# Fitting a minibinder to a CRAL-TRIO domain

How can a small protein satisfy a surface that offers an exposed backbone edge, greasy side chains and scattered charges all at once? That was the problem posed by this CRAL-TRIO domain-containing protein from Schizophora. Every structure and binding effect here was inferred by computation, and none was observed.

The target sequence: MGQLFICNSSREQYKQAVKQFIDLCNNIGSTCSARRNISQTTAVKFLYARKFDITRAVSLYEQHEQIRLKEGLYNIDPDAEPLYSELKTGKFTILPARDSSGAAIALFTANKHSPLNVTHTTTLQGIVYQLDCALQDTETQKAGLVFIYDMSGSKYSNFDYDLSQKILTLLKVSVHISSSLLYKK

The starting binder, 67 residues long: MKNIKRYEKKFKEDGNIIRRILDVDDDGNKRATLIVADDDDGEDAIELELQIDFASPIKIAIIELPF

This is the structural model for those sequences.
Amino acid sequence: MGQLFICNSSREQYKQAVKQFIDLCNNIGSTCSARRNISQTTAVKFLYARKFDITRAVSLYEQHEQIRLKEGLYNIDPDAEPLYSELKTGKFTILPARDSSGAAIALFTANKHSPLNVTHTTTLQGIVYQLDCALQDTETQKAGLVFIYDMSGSKYSNFDYDLSQKILTLLKVSVHISSSLLYKK
Amino acid sequence: MKNIKRYEKKFKEDGNIIRRILDVDDDGNKRATLIVADDDDGEDAIELELQIDFASPIKIAIIELPF
């Protein structure tokens, strides 16, 4: 049962923080006619990502919800066009090998991206689908993920600030969440 | 001595502080930096930095996510 075990007093503080998180998230969205149920597992992930600072965790959750709604990142269907063809480009892939620490390796290859042929939303859907799949692996949850942005064979004119900003925002708000230990630089 | 010209745009978007930075030296070499941070002073920021020139064969950035 190792160091992942939480003692009774820590468990009670944990439950109180989870309740506060959920209550605040529901209150912020109280004007919406359709409410989302926030699981205790989801709440704990956001709380860990911000060292159990309730206000910062709630802000992170709202940013996460905003980007997923804005970019259509819920219920991603990998068999539907245009996403099916996007996935086949190979511009974003999870490598079969892991780094020396056991982290999953994700590779984005910029020179395989054609901005004239695909929206940023479709590219983000392909990235999120593959990251969500990789994060099901408990080895990735323990060891983390290394994201490689590769511009080999590309020029500065190929650097898409808008897409890159959306990718970084996604990485900041969506993929931090699985760590059981908070690591600061 | 190389002179470096910096072009920077800083703004807020979707609750994040965004910095888009381009550094250009006298030879035309470019360094692109993109920073996405929480509303506070850069705590929990994520950064992408790419050194780009016309002749450079390899241009990668690595972001480690410890979750």

The binder's fifth strand paired with the target's backbone at Leu145, Phe147 and Tyr149, while its sheet covered the target helix carrying Gln165 and Leu168. Each mutant was made from, and compared with, the best design so far.

## Ala45 to Ser and Phe67 to Asp

Changing Ala45 to Ser and Phe67 to Asp gave a far better predicted binder. The terminal phenylalanine had rested against the target's Leu135, Leu145 and Val175, whereas aspartate found no lasting partner. Loop residue Ser45 only grazed the target's Arg56. Elsewhere, binder Glu13 gained a salt bridge to target Lys70. These contacts did not readily explain the gain, and neither change could be credited alone. Both were carried forward.

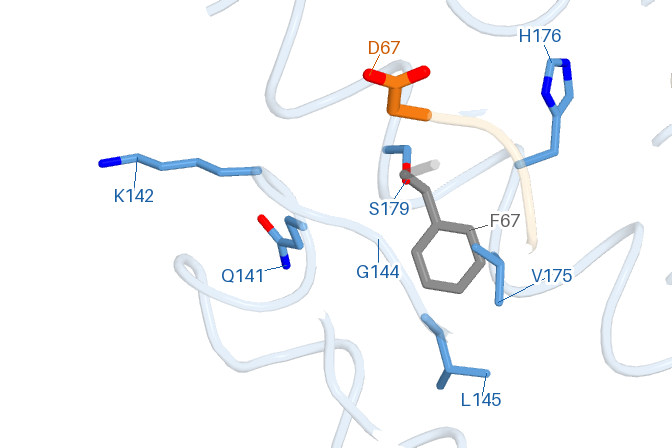
Phe67 to Asp near target Leu145 and Val175, with the old side chain gray, the new one orange and target residues blue. Dashes in these pictures mark polar contacts in a single prediction; a bond that most other predictions lack is treated as absent in the text.

## Asn16 to Glu

Asn16 to Glu was predicted to be harmless. On the second strand, asparagine had hydrogen-bonded to the target's Gln63 and Lys172. Glutamate instead bonded to Thr169 and formed a salt bridge with Lys172, apparently an even trade. Asparagine stayed.

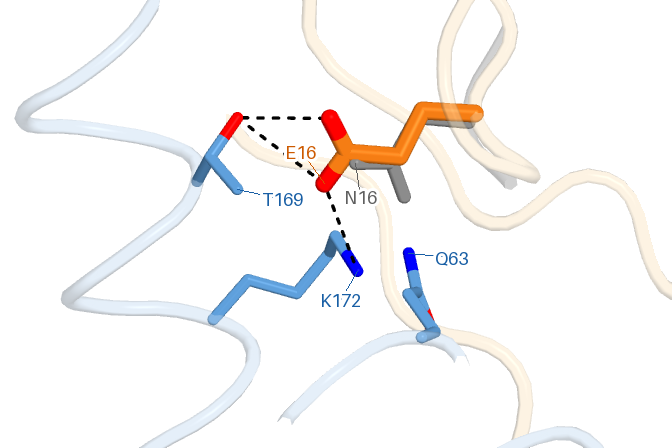
Asn16 to Glu, with target Gln63, Thr169 and Lys172.

## Phe11 to Trp

Phe11 to Trp left predicted binding about the same. This first-strand ring had leaned on the target's Gln165, which the larger indole only brushed. That contact seemed to matter little, and phenylalanine stayed.

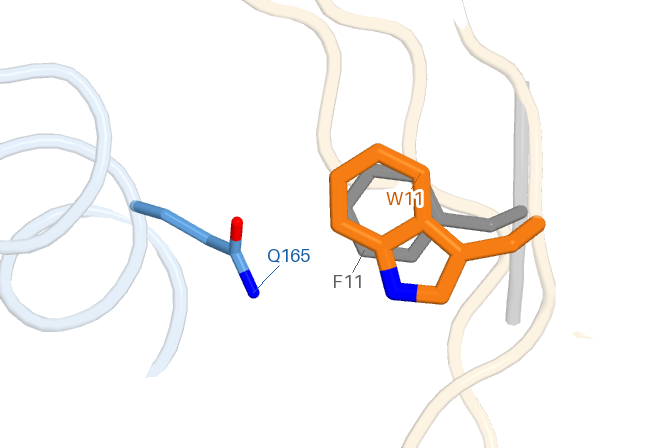
Phe11 to Trp beside target Gln165.

## Asp67 to Glu

Asp67 to Glu was not expected to alter affinity. The longer acid reached the target's Tyr183 and hydrogen-bonded to it, but a bond from a probably mobile chain end may be worth little. Aspartate remained.

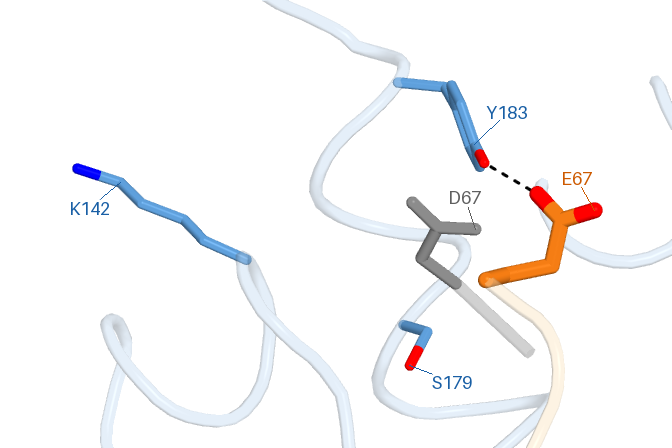
Asp67 to Glu, with target Lys142, Ser179 and Tyr183.

## Ile62 to Glu

Ile62 to Glu was predicted to diminish binding. Isoleucine, on the pairing strand, had lightly touched the target's Val146, Phe147 and Ile148. Glutamate lay against Val146, perhaps paying for a charge in greasy surroundings while favoring a strand less than isoleucine did. It was dropped.

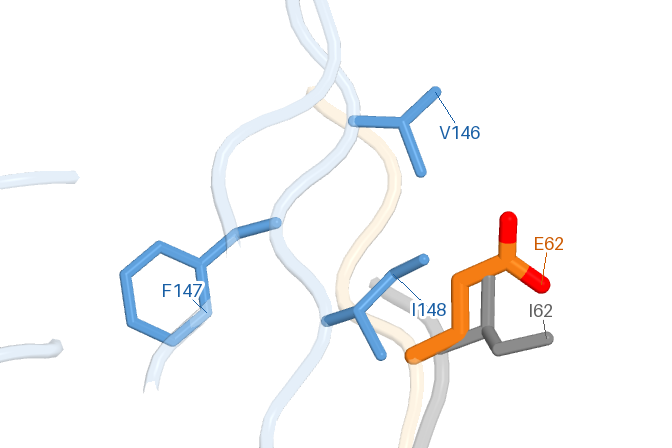
Ile62 to Glu, with target Val146, Phe147 and Ile148.

## Asn16 to Tyr and Glu64 to Ile

Together, Asn16 to Tyr and Glu64 to Ile were expected to reduce affinity sharply. Tyrosine lay against the target's Gln63, Thr169 and Lys172 without asparagine's hydrogen bonds, while Ile64, on the fifth strand, made closer contact with target Val146. Lost polar bonding would fit the earlier tolerance of Glu16, but Ile64 could also have been responsible. Neither was kept.

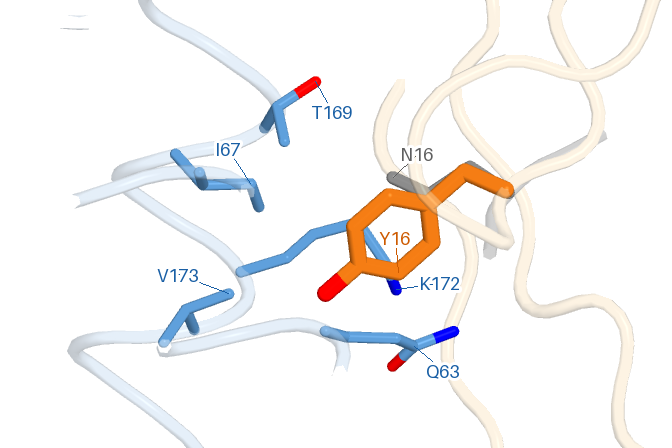
Asn16 to Tyr, with target Gln63, Thr169 and Lys172.

## Leu50 to Phe and Ala61 to Leu

Leu50 to Phe with Ala61 to Leu made a poorer predicted binder. From the fourth strand, Leu50 had nestled among the target's Tyr149, Phe159 and Leu168; phenylalanine kept Leu168 and met Ser164, but lost the aromatic partners. Leu61 preserved the backbone bond to target Tyr149 and added side-chain contact. Enlarging both may have crowded this patch, and the pair was discarded.

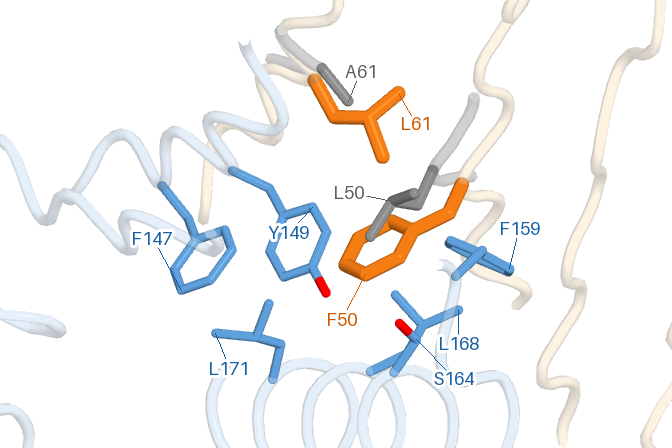
Leu50 to Phe and Ala61 to Leu, with target Tyr149, Phe159 and Leu168.

## Glu43 to Arg

Glu43 to Arg was predicted to be neutral. Reversing this loop charge removed a salt bridge to the target's Lys51, perhaps cheaply because water competes well for exposed charges. Glutamate was retained.

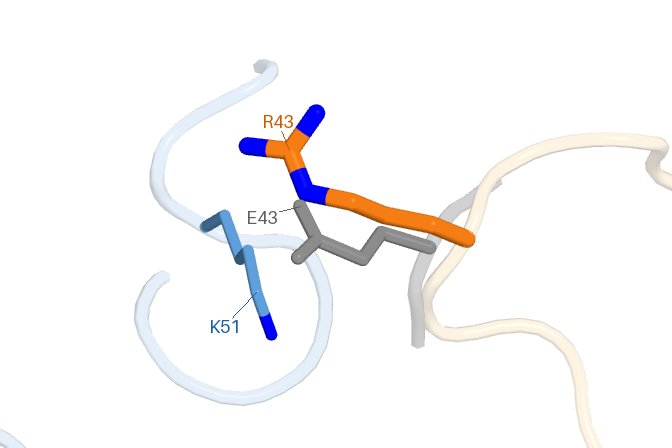
Glu43 to Arg near target Lys51.

## Leu65 to Trp

With Leu65 to Trp, predicted affinity held steady. Tryptophan preserved the fifth strand's backbone bond to target Leu145 and the contacts with Leu145, Leu171 and Val175, and also reached Phe147. There was apparently room for bulk but no reward, so leucine stayed.

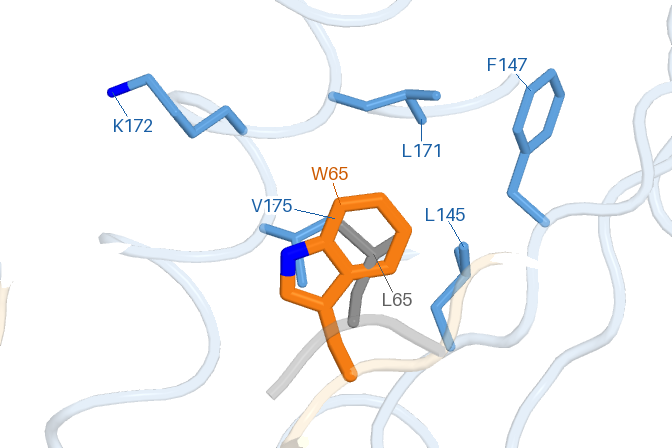
Leu65 to Trp among target Leu145, Phe147, Leu171 and Val175.

## Gly42 to Ser and Ala61 to Met

Gly42 to Ser plus Ala61 to Met was predicted to be very harmful. Loop position 42 still only skimmed the target's Arg56, and Met61 kept the backbone bond to Tyr149. However, binder Leu65 lost its backbone bond to target Leu145, and binder Asp44 its salt bridge to target Arg50. Bulk at 61 was again suspect, though the loop might have needed glycine's flexibility. Both were rejected.

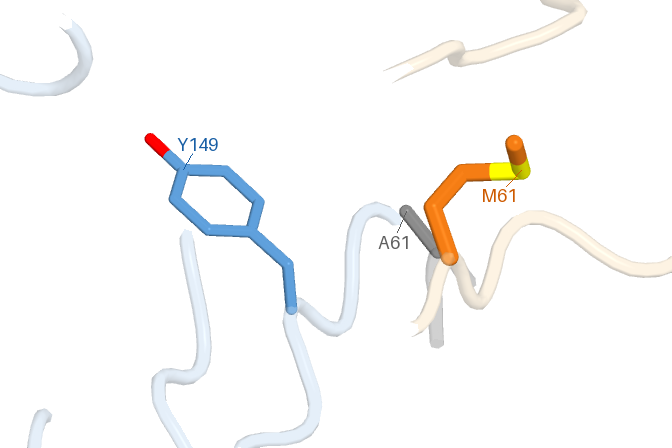
Ala61 to Met beside target Tyr149.

## Thr33 to Val

Thr33 to Val made no real difference to predicted binding. Both similarly shaped side chains, on the third strand, scarcely reached the target's Tyr161. Threonine was left in place.

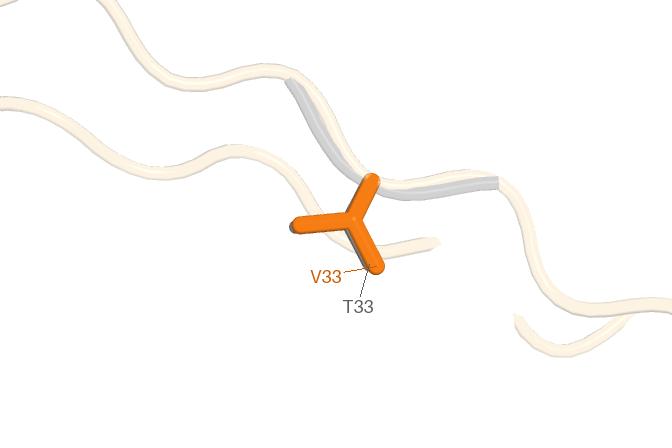
Thr33 to Val, with no target residue close enough to draw.

## Ile21 to Val

Ile21 to Val gave an equally good predicted binder. This second-strand residue hydrogen-bonded to the target's Tyr161 through its backbone, which trimming the side chain left intact. Isoleucine stayed.

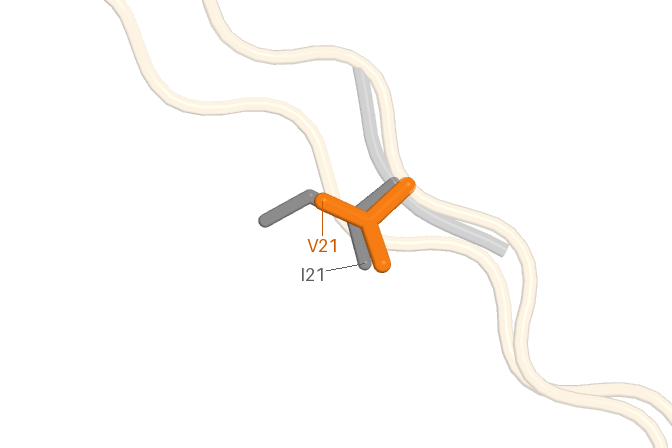
Ile21 to Val, with no target residue near enough to show.

## Gly15 to Gln and Glu43 to Arg

Combining Gly15 to Gln with Glu43 to Arg was predicted to diminish binding greatly. The complex could not be modelled reliably, so new contacts were unknown. Gly15 had sat in a loop at the edge of the target's Gln63. Since Arg43 alone had been tolerated, suspicion fell on Gln15 or the combination; the turn may have required glycine's backbone freedom. Neither was adopted.

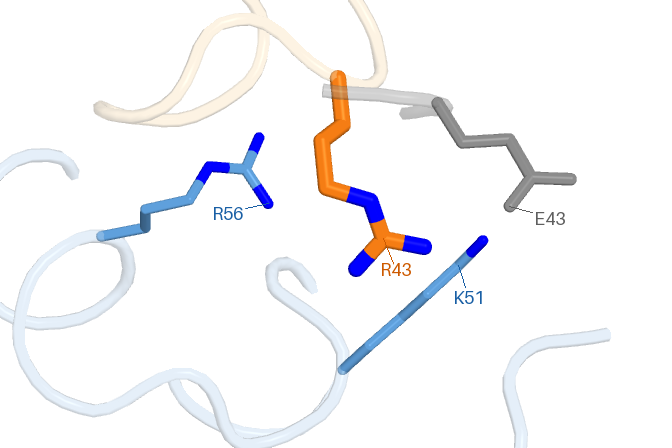
Glu43 to Arg laid onto the earlier design's pose, with target Lys51 and Arg56.

## Pro66 to Lys

Pro66 to Lys was expected to enhance affinity. Proline, just past the fifth strand, had made only glancing contact with the target's Val175 and Ser179. Lysine reached a target loop, forming a salt bridge with Asp99 and a hydrogen bond with Ser101. Its long, positive side chain plausibly recruited partners that proline could not, and this mutant became the best design so far.

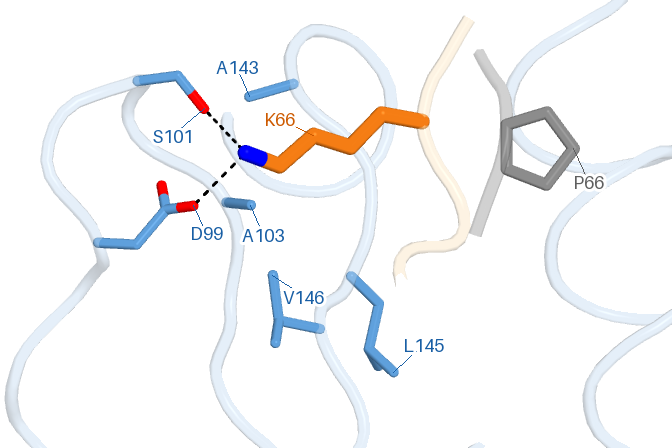
Pro66 to Lys, with target Asp99 and Ser101.

## Arg20 to Gln and Leu34 to Tyr

Arg20 to Gln alongside Leu34 to Tyr produced a much poorer predicted binder. On the second strand, arginine had lain against the target's Tyr161, paired with Asp162 and hydrogen-bonded to Gln165; glutamine kept only the Tyr161 contact. Tyr34, on the third strand, retained leucine's helix contacts and added a hydrogen bond to target Gln165. The lost salt bridge was a plausible cause, but so was tyrosine's bulk. Both were abandoned.

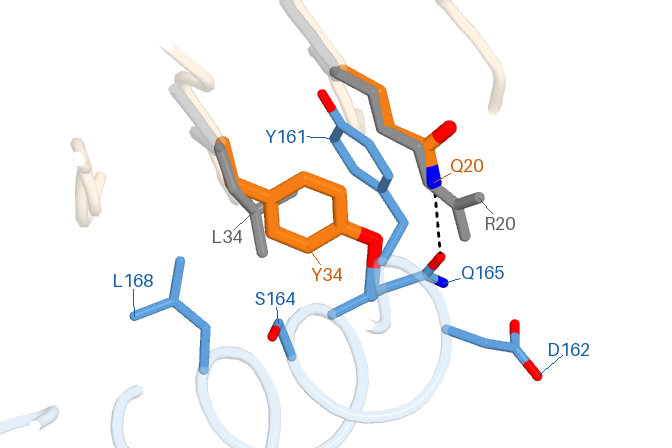
Arg20 to Gln and Leu34 to Tyr, with target Tyr161, Asp162, Gln165 and Leu168.

## Leu22 to Glu

For Leu22 to Glu, the expected result was a steep fall in affinity. This second-strand leucine had rested on the target's Tyr156. Glutamate hydrogen-bonded to Tyr161 instead, and binder Asn16 lost its bonds to target Gln63 and Thr169. The new polar bond apparently could not replace nonpolar cover for the ring, so leucine remained.

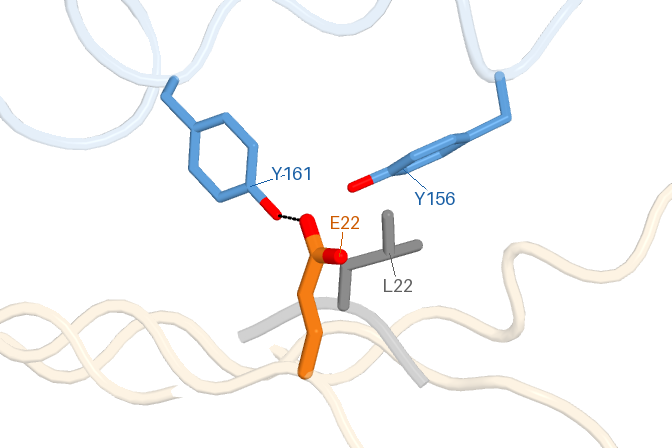
Leu22 to Glu, with target Tyr156 and Tyr161.

## Arg20 to Met

Arg20 to Met was predicted to be severely harmful. No dependable binding arrangement emerged. Methionine offered length without arginine's charge or hydrogen-bond donors, which suggested that the links to target Asp162 and Gln165 mattered, as the Gln20 mutant had hinted. Arginine stayed.

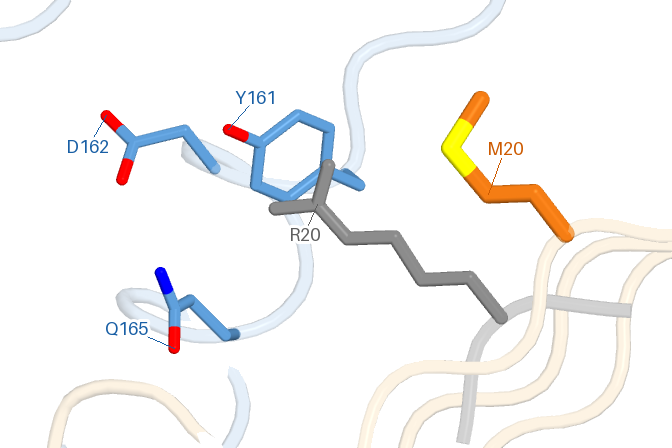
Arg20 to Met, with target Tyr161, Asp162 and Gln165.

## The final design and the target's preferences

The best design overall carried Ala45 to Ser, Pro66 to Lys and Phe67 to Asp. It was a far better predicted binder than the start, with a confidently modelled interface.

Its sequence: MKNIKRYEKKFKEDGNIIRRILDVDDDGNKRATLIVADDDDGEDSIELELQIDFASPIKIAIIELKD

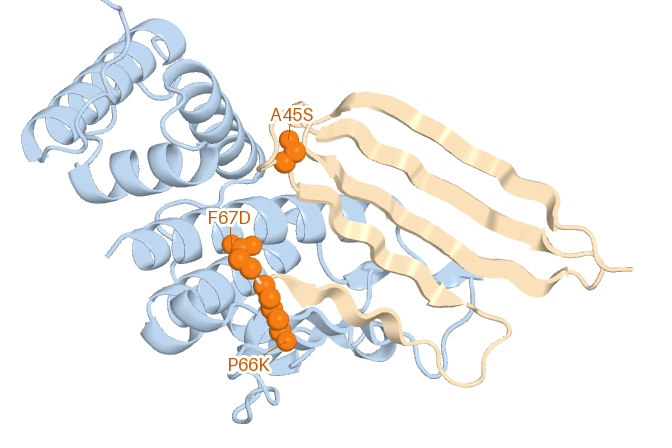
The final complex, with the target pale blue, the binder pale orange and side chains differing from the start as orange spheres.

The predictions favored a binder strand paired through positions 61, 63 and 65 with the target's Tyr149, Phe147 and Leu145, keeping a nonpolar residue at 62. Around it, they favored leucine at 22 against target Tyr156, arginine at 20 facing Asp162 and Gln165, and lysine at 66 reaching Asp99 and Ser101. Position 16 accepted either hydrogen-bonding residue, asparagine or glutamate, near target Lys172.

Paired changes gave less certain support to serine at 45 with an acid at 67, leucines at 34 and 50, alanine at 61 and glycines at 15 and 42. Extra bulk at 11 or 65 brought no predicted benefit. The changes most clearly disfavored were placing an acid at 22 or 62 and removing the positive charge at 20.